Edits to a minibinder against a MarR family protein

The target is a MarR family protein from Demequina.

Target sequence: MTMTEAQHAYVDRVATFFTMFGSARAWAEILGWLMICEPAERTQAEIAADLGLSAGTVSTQLRTHVQLGMVEQVRVRGDRTQRYRLRSGAWYGVMASELERIRALGDLARAGDDILPRDRPERVTELGDLADFFAREWPPLMERMAAELDPSPSETRI

Starting binder: MSEKEKKRERRRERLKRIIEILKEFIEAGYRALRKLLEKKRRNGGGDSDSSIQVAIKAVIRFIRTMKMFLAFVIMMYKEFSN

The two are predicted to dock like this:
Amino acid sequence: MTMTEAQHAYVDRVATFFTMFGSARAWAEILGWLMICEPAERTQAEIAADLGLSAGTVSTQLRTHVQLGMVEQVRVRGDRTQRYRLRSGAWYGVMASELERIRALGDLARAGDDILPRDRPERVTELGDLADFFAREWPPLMERMAAELDPSPSETRI
Amino acid sequence: MSEKEKKRERRRERLKRIIEILKEFIEAGYRALRKLLEKKRRNGGGDSDSSIQVAIKAVIRFIRTMKMFLAFVIMMYKEFSN
Repeated sequence: MTMTEAQHAYVDRVATFFTMFGSARAWAEILGWLMICEPAERTQAEIAADLGLSAGTVSTQLRTHVQLGMVEQVRVRGDRTQRYRLRSGAWYGVMASELERIRALGDLARAGDDILPRDRPERVTELGDLADFFAREWPPLMERMAAELDPSPSETRI
Repeated sequence: MSEKEKKRERRRERLKRIIEILKEFIEAGYRALRKLLEKKRRNGGGDSDSSIQVAIKAVIRFIRTMKMFLAFVIMMYKEFSN
């Protein structure tokens, strides 16, 4: 299926934006396409054809997306060809990972309290202070974000 | 209003709320960054200075990630607002 002009423009806007943040352009093009494509599940060959990318490029960038948790592999019964789609909750997962990284630095700083002298080096205290700051700010914001991303019990009742 | 229109409106409102939450994440990141930069200035400010620089880099990475998500959600919101 050939992409429409509007779809090309959207994918281009996504690609341009994410390359400003250091992402490879092909990586960003694949992300943008998987966000809007119909059907949502595409083979590597379909993605390559849709975006005009080489098979090698698509294979490499899809592997990266899968490793980051942005894209998932799916299988259709009776079809041996792997399909790929944007993973549900992918954005929340990436957010949580970034905050977990900061929390882990704080845990490392606190583990040092049991080993280090009472007067901890300034470098350890600063890591703990950062972790403590985000521990105050993070949970309320993540709770609100989780509420927006959780499956709603508001499915229409009879 | 059709069921299709109701679903589209609920999606649009959810995206708007997500946008506001992401803005709050970014603001928290900038508050943390401001505090760290002030500490660096007081400590004489070497780029290779140890743990303050590690903390600054971590916060910058966080802000960048939240900005990427914000821009993406804004694009989705515009696609569903028209």

All structures and binding effects here are model predictions, and experiments could show something different.

1. The first candidate makes the binder edits F25M and I52T. Phe25 sits among target Met95, Trp138, Leu141 and Met142, while Ile52 touches target Glu126. The pair is predicted to be neutral, so the starting design remains the parent. Met25 keeps the ring's partners and adds target Met145, and Thr52 hydrogen-bonds to Glu126. A flexible nonpolar chain appears able to replace the ring.

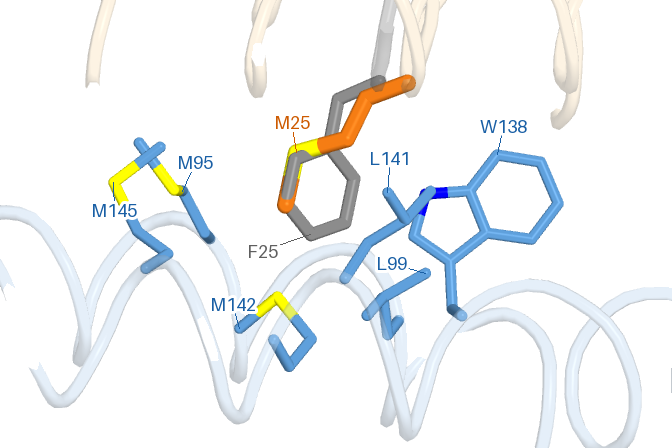
F25M beside target Met95, Trp138 and Met145, with the old side chain gray, the new one orange and target residues blue. Dashes in these pictures mark polar contacts in a single prediction; some don't hold up in repeat predictions, and the text doesn't count them.

2. R61K alters a salt bridge to target Glu98, close to target Arg101, and K67I replaces a lysine that grazes target Phe21. The candidate ranks about level with the parent, which stays. Lys61 preserves both the bridge and the nearby like charge, and Ile67 finds no lasting partner, which may explain the tie.

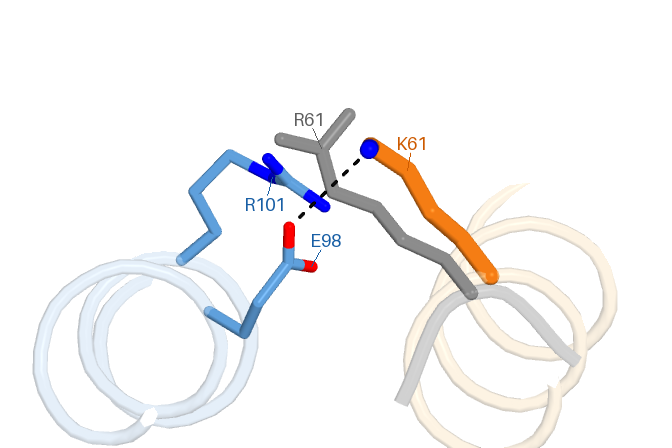
R61K with target Glu98 and Arg101.

3. F25Y, R64W, F72M and M75L come together. Phe25 occupies the target's Trp138 patch, Phe72 meets target Phe18, Met35 and Trp91, and Met75 meets target Arg13 and Phe17; Arg64 has no regular partner. The candidate ranks far worse and cannot be placed reliably. Burying a hydroxyl at position 25 or losing the ring at 72 could be responsible.

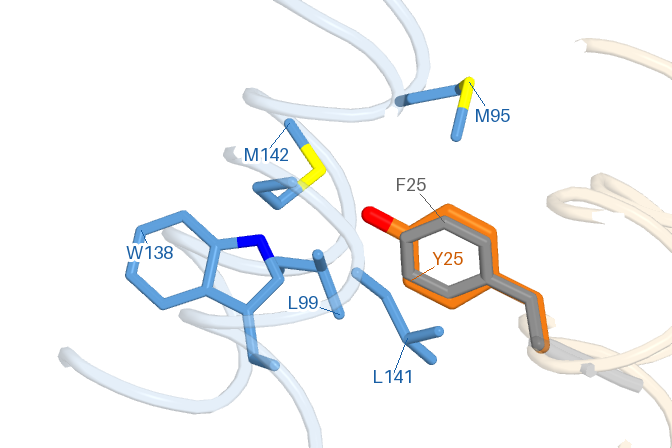
F25Y laid onto the parent's pose, near target Met95, Trp138 and Leu141.

4. I21V shortens a side chain lying against target Arg144 and Met145, and K35R changes a positive residue near target Arg136. This pair is predicted to bind worse. Val21 keeps its neighbors and adds target Leu141, while Arg35 reaches target Phe133 and remains near Arg136. These contacts do not explain the decline.

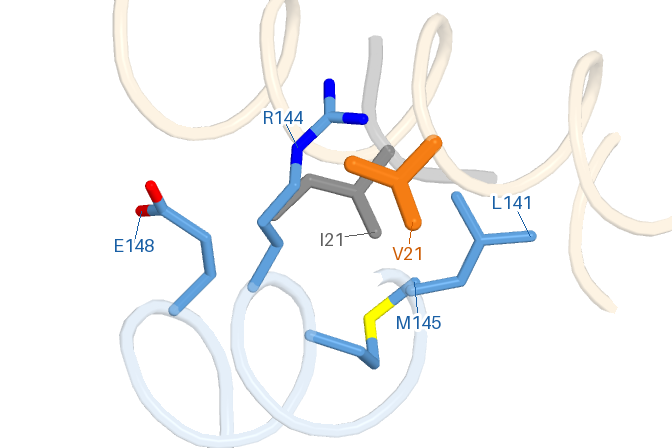
I21V beside target Leu141, Arg144 and Met145.

5. L22G removes a side chain touching target Met95 and Met145, and F62R replaces a ring against target Leu99 and Phe134. The result is computed to be strongly unfavorable, with no dependable bound structure. Glycine may weaken the first helix, and arginine would bring charge into a largely nonpolar site.

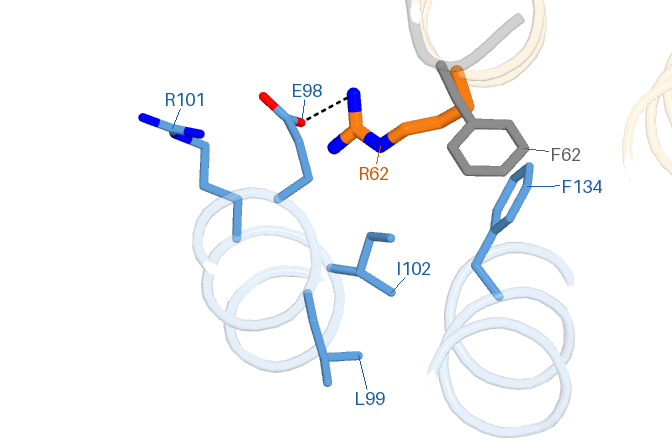
F62R among target Leu99, Arg101, Ile102 and Phe134.

6. This candidate combines I52P, A55S, F62T and R64K. On the target, Glu126 meets the old isoleucine, Leu130 brushes the alanine, and Leu99 and Phe134 meet the phenylalanine; the arginine has no stable contact. It ranks far worse, and its placement is uncertain. Proline could distort the second helix, while threonine would leave much of the ring's space empty.

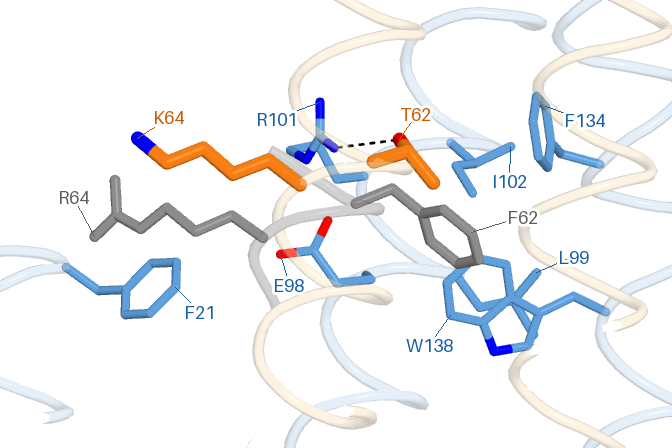
F62T and R64K with target Phe21, Leu99 and Phe134.

7. V59T changes a valine against target Leu130 and Phe134, and F72L changes the ring beside target Phe18, Met35 and Trp91. Together they are predicted to be strongly deleterious. No trustworthy complex emerges, but a hydroxyl in a greasy site and a smaller side chain among aromatic neighbors are both plausible costs.

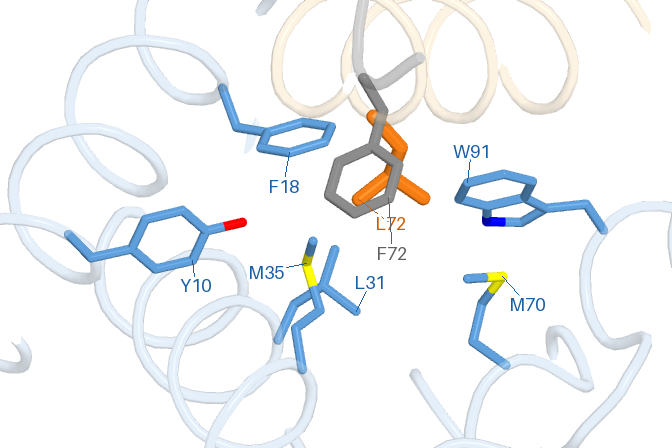
F72L near target Phe18, Met35 and Trp91.

8. R17T replaces an arginine salt-bridged to target Glu148, and I52V trims a side chain touching target Glu126. The candidate ranks worse, with its binding geometry unresolved. Threonine cannot form the salt bridge and favors helices less than arginine does, though the valine may also contribute.

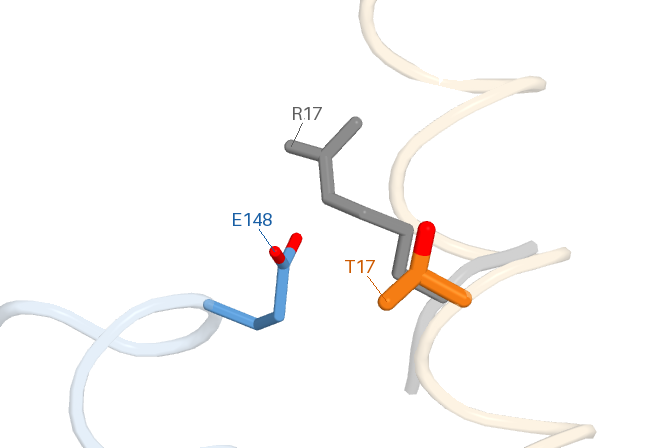
R17T with target Glu148.

9. F25M returns alongside G29I. Phe25 lies in the target's Trp138 patch, while Gly29 only skims target Phe134. The candidate is predicted to bind better and becomes the parent. Met25 again adds target Met145, Ile29 rests against target Phe134 and Trp138, and binder Phe62 gains target Glu98 and Ile102. Filling the space beside those rings probably helps, since F25M was part of a neutral pair earlier, but G29I is not tested alone.

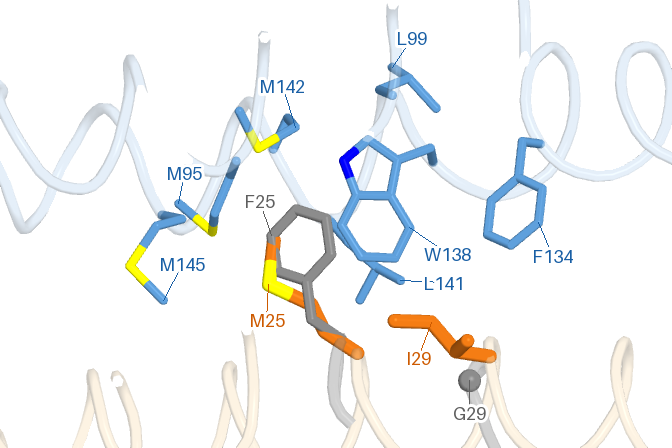
F25M and G29I beside target Phe134, Trp138 and Met145.

10. The edits are I21T, R31I, S51G and A71P. Ile21 contacts target Arg144 and Met145, Arg31 grazes target Phe133 and Glu137, Ser51 hydrogen-bonds to the backbone of target Arg123, and Ala71 touches target Phe21. The set ranks far worse and yields no reliable arrangement. Proline within a helix is a likely liability, as are the lost serine hydroxyl and added polarity at 21.

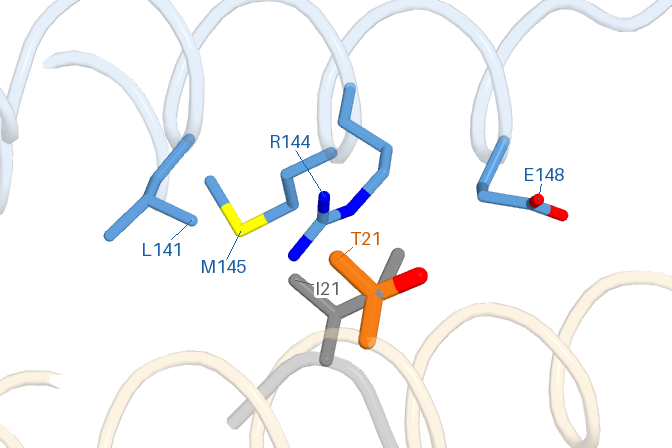
I21T near target Arg144 and Met145.

11. Next come N43K, M66Y, F69I and E79D. Asn43 scarcely reaches target Glu122, Met66 meets target Met95 and Trp138, and Phe69 meets target Trp91, Met95 and Leu149. Glu79 touches target Tyr10 and pairs with target Arg13. The combination is computed to be favorable, and all four edits pass into the parent. Lys43 forms a salt bridge with Glu122. Tyr66 keeps the methionine's neighbors, adds target Glu98, and hydrogen-bonds to Trp138 and the Met95 backbone. Ile69 retains only Met95, and Asp79 only the salt bridge. The new polar interactions plausibly outweigh the lost packing, although no edit is isolated.

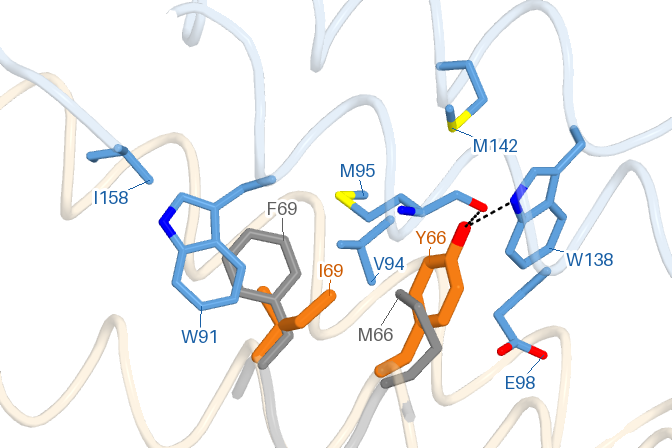
M66Y and F69I with target Trp91, Met95, Glu98 and Trp138.

12. This candidate carries R11K, V59A, Y66M and I69M. Arg11 hydrogen-bonds to target Thr156, Val59 touches target Leu130, Tyr66 bonds to target Met95 and Trp138, and Ile69 leans on that same methionine. Predicted binding is far worse. Lys11 and Ala59 lose their hold on the target, and Met66 lacks the tyrosine's hydrogen bonds. Met69 adds target Trp91 and Val94, apparently too little to compensate.

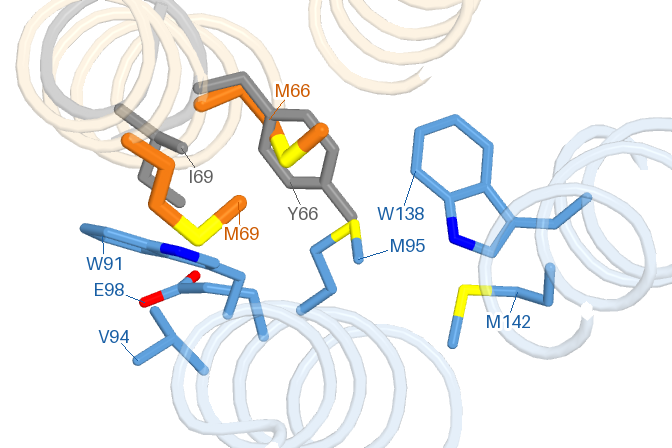
Y66M and I69M near target Trp91, Val94, Met95 and Trp138.

13. A28M enlarges an alanine against target Trp138, and R61W replaces the arginine that pairs with target Glu98 beside target Arg101. The candidate ranks far worse. Met28 spreads across target Phe133, Phe134, Glu137, Trp138 and Leu141, and Trp61 touches Glu98 and Arg101 without a salt bridge. Binder Thr65 also loses its hydrogen bond to Glu98. The extra bulk may shift the helices while depriving that acid of partners.

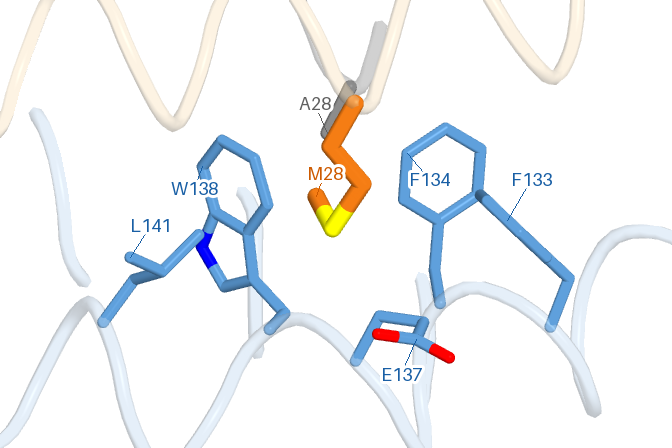
A28M among target Phe133, Phe134, Glu137, Trp138 and Leu141.

14. I18W and M25Y both alter the first helix. Ile18 contacts target Met145, Glu148 and Leu149, and Met25 contacts target Trp138, Leu141, Met142 and Met145. The pair is predicted to be strongly deleterious, leaving the complex poorly defined. Tryptophan may be too large at 18; at 25, where phenylalanine fits, the hydroxyl is more suspect than the ring.

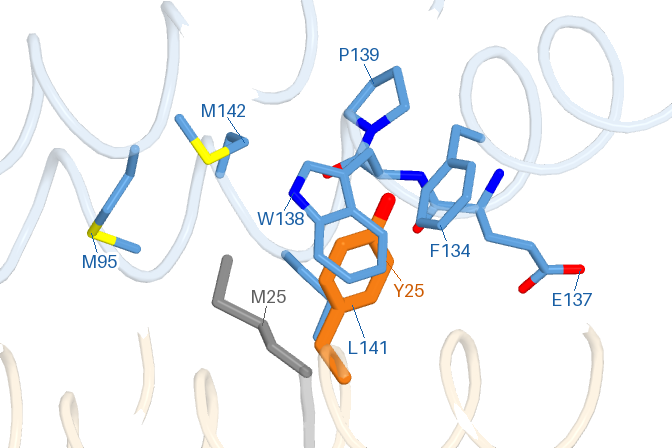
M25Y laid onto the parent's pose, near target Trp138, Leu141 and Met142.

15. V54I extends a valine touching target Leu127, and K67E reverses the charge of a lysine with no persistent target partner. The candidate ranks better and becomes the parent. Ile54 still meets Leu127 and Glu67 stays unengaged, but binder Met76 and Phe80 now reach target Tyr10, with Phe80 also meeting target Arg13. The second helix may settle differently; contacts at the edited positions do not explain the gain.

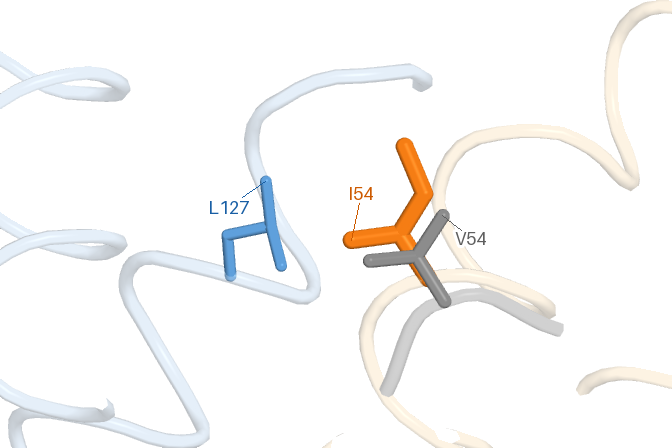
V54I with target Leu127.

16. R17P and D79S replace residues salt-bridged to target Glu148 and Arg13, respectively. The edits are computed to be unfavorable. Pro17 still touches Glu148 and Ser79 just brushes Arg13, but both bridges disappear, as do binder Phe80's contacts with target Tyr10 and Arg13. Lost charge pairing and helix strain from proline could each contribute.

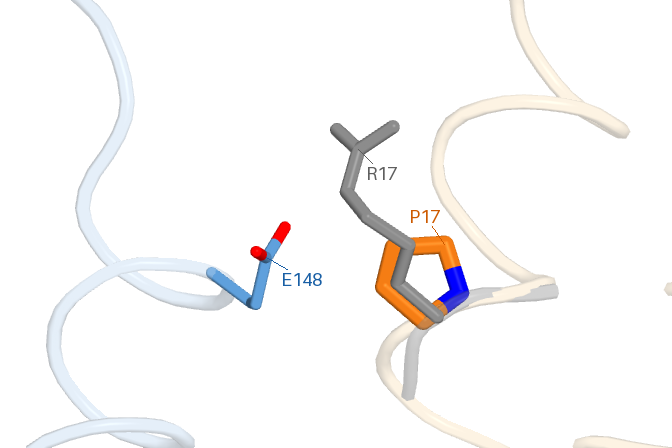
R17P beside target Glu148.

17. I29L and F62Y change residues that share target Phe134 and Trp138, with Phe62 also meeting target Glu98, Leu99 and Ile102. This candidate is predicted to bind far worse. Leu29 keeps its partners, whereas Tyr62 loses Leu99 and Trp138, and binder Ser51 and Ile54 lose interactions with target Arg123 and Leu127. The hydroxyl may displace the second helix, though leucine's different shape could matter too.

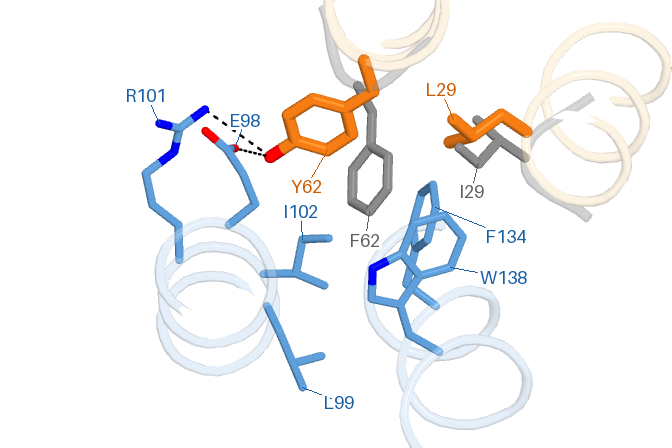
F62Y and I29L among target Leu99, Ile102, Phe134 and Trp138.

18. A32F enlarges an alanine against target Phe133 and Phe134, and M68V shortens a methionine among target Phe17, Phe18 and Phe21. The pair ranks worse. Phe32 meets target Asp129, Leu130 and Phe133 but misses Phe134, Val68 loses Phe18, and binder Ala28 leaves target Trp138. One side chain is perhaps too bulky and the other too short.

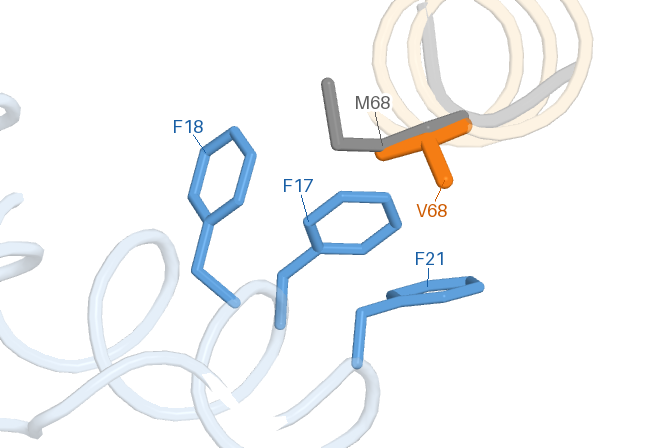
M68V with target Phe17, Phe18 and Phe21.

19. I18L and I21M replace isoleucines that share target Met145, the former also touching target Glu148 and Leu149 and the latter target Arg144. The outcome is computed to be strongly unfavorable. Both keep their partners and Met21 adds Glu148, so local contacts offer no explanation. Farther away, binder Met68 loses target Phe17 and binder Phe80 loses target Tyr10 and Arg13, suggesting a shift in the overall fit.

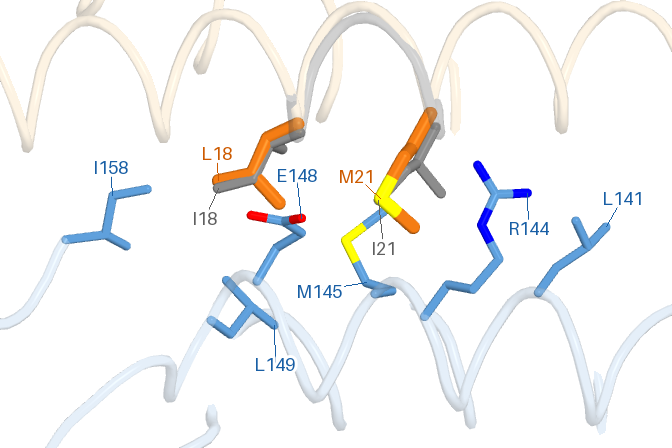
I21M and I18L beside target Arg144, Met145, Glu148 and Leu149.

The best design is candidate 15, which carries F25M, G29I, N43K, V54I, M66Y, K67E, F69I and E79D. It ranks far better than the start, and its interface is predicted with confidence.

Final binder: MSEKEKKRERRRERLKRIIEILKEMIEAIYRALRKLLEKKRRKGGGDSDSSIQIAIKAVIRFIRTYEMILAFVIMMYKDFSN

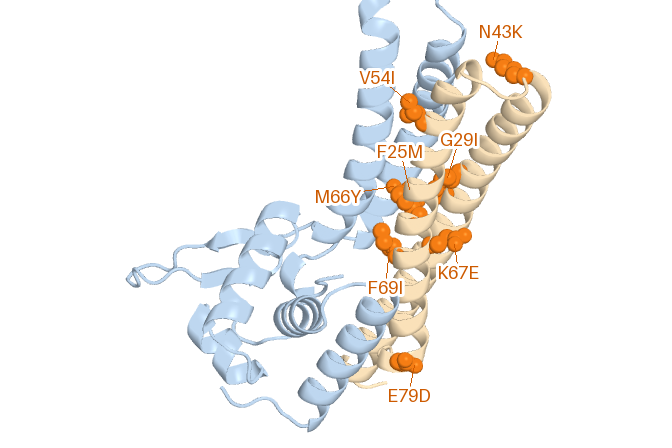
The final complex, with the target pale blue, the binder pale orange and side chains that differ from the start as orange spheres.

The predictions favor two helices presenting a closely fitted nonpolar face to target Met95, Phe134, Trp138 and Met145. On the binder, that means methionine or phenylalanine at 25, isoleucine at 18, 21 and 29, valine at 59 and phenylalanine at 62, with small alanines at 28 and 32. Tyrosine appears to suit position 66, where it finds hydrogen-bond partners. Binder Met68 and Phe72 cover a second aromatic patch around target Phe17 and Phe18, and binder Met76 and Phe80 extend the interface to target Tyr10.

Around this core, the favored design pairs binder Arg17 with target Glu148, binder Lys43 with target Glu122, a positive residue at 61 with target Glu98, and an acid at 79 with target Arg13.

The predictions disfavor candidates with hydroxyls at binder positions 21, 25, 59 or 62, charge at 62, extra bulk at 18, 28 or 32, no ring at 72, or proline in a helix. Because every candidate combines edits, these preferences are inferences. Even conservative swaps in the nonpolar face accompany large predicted losses, so shape appears to matter here as well as hydrophobicity.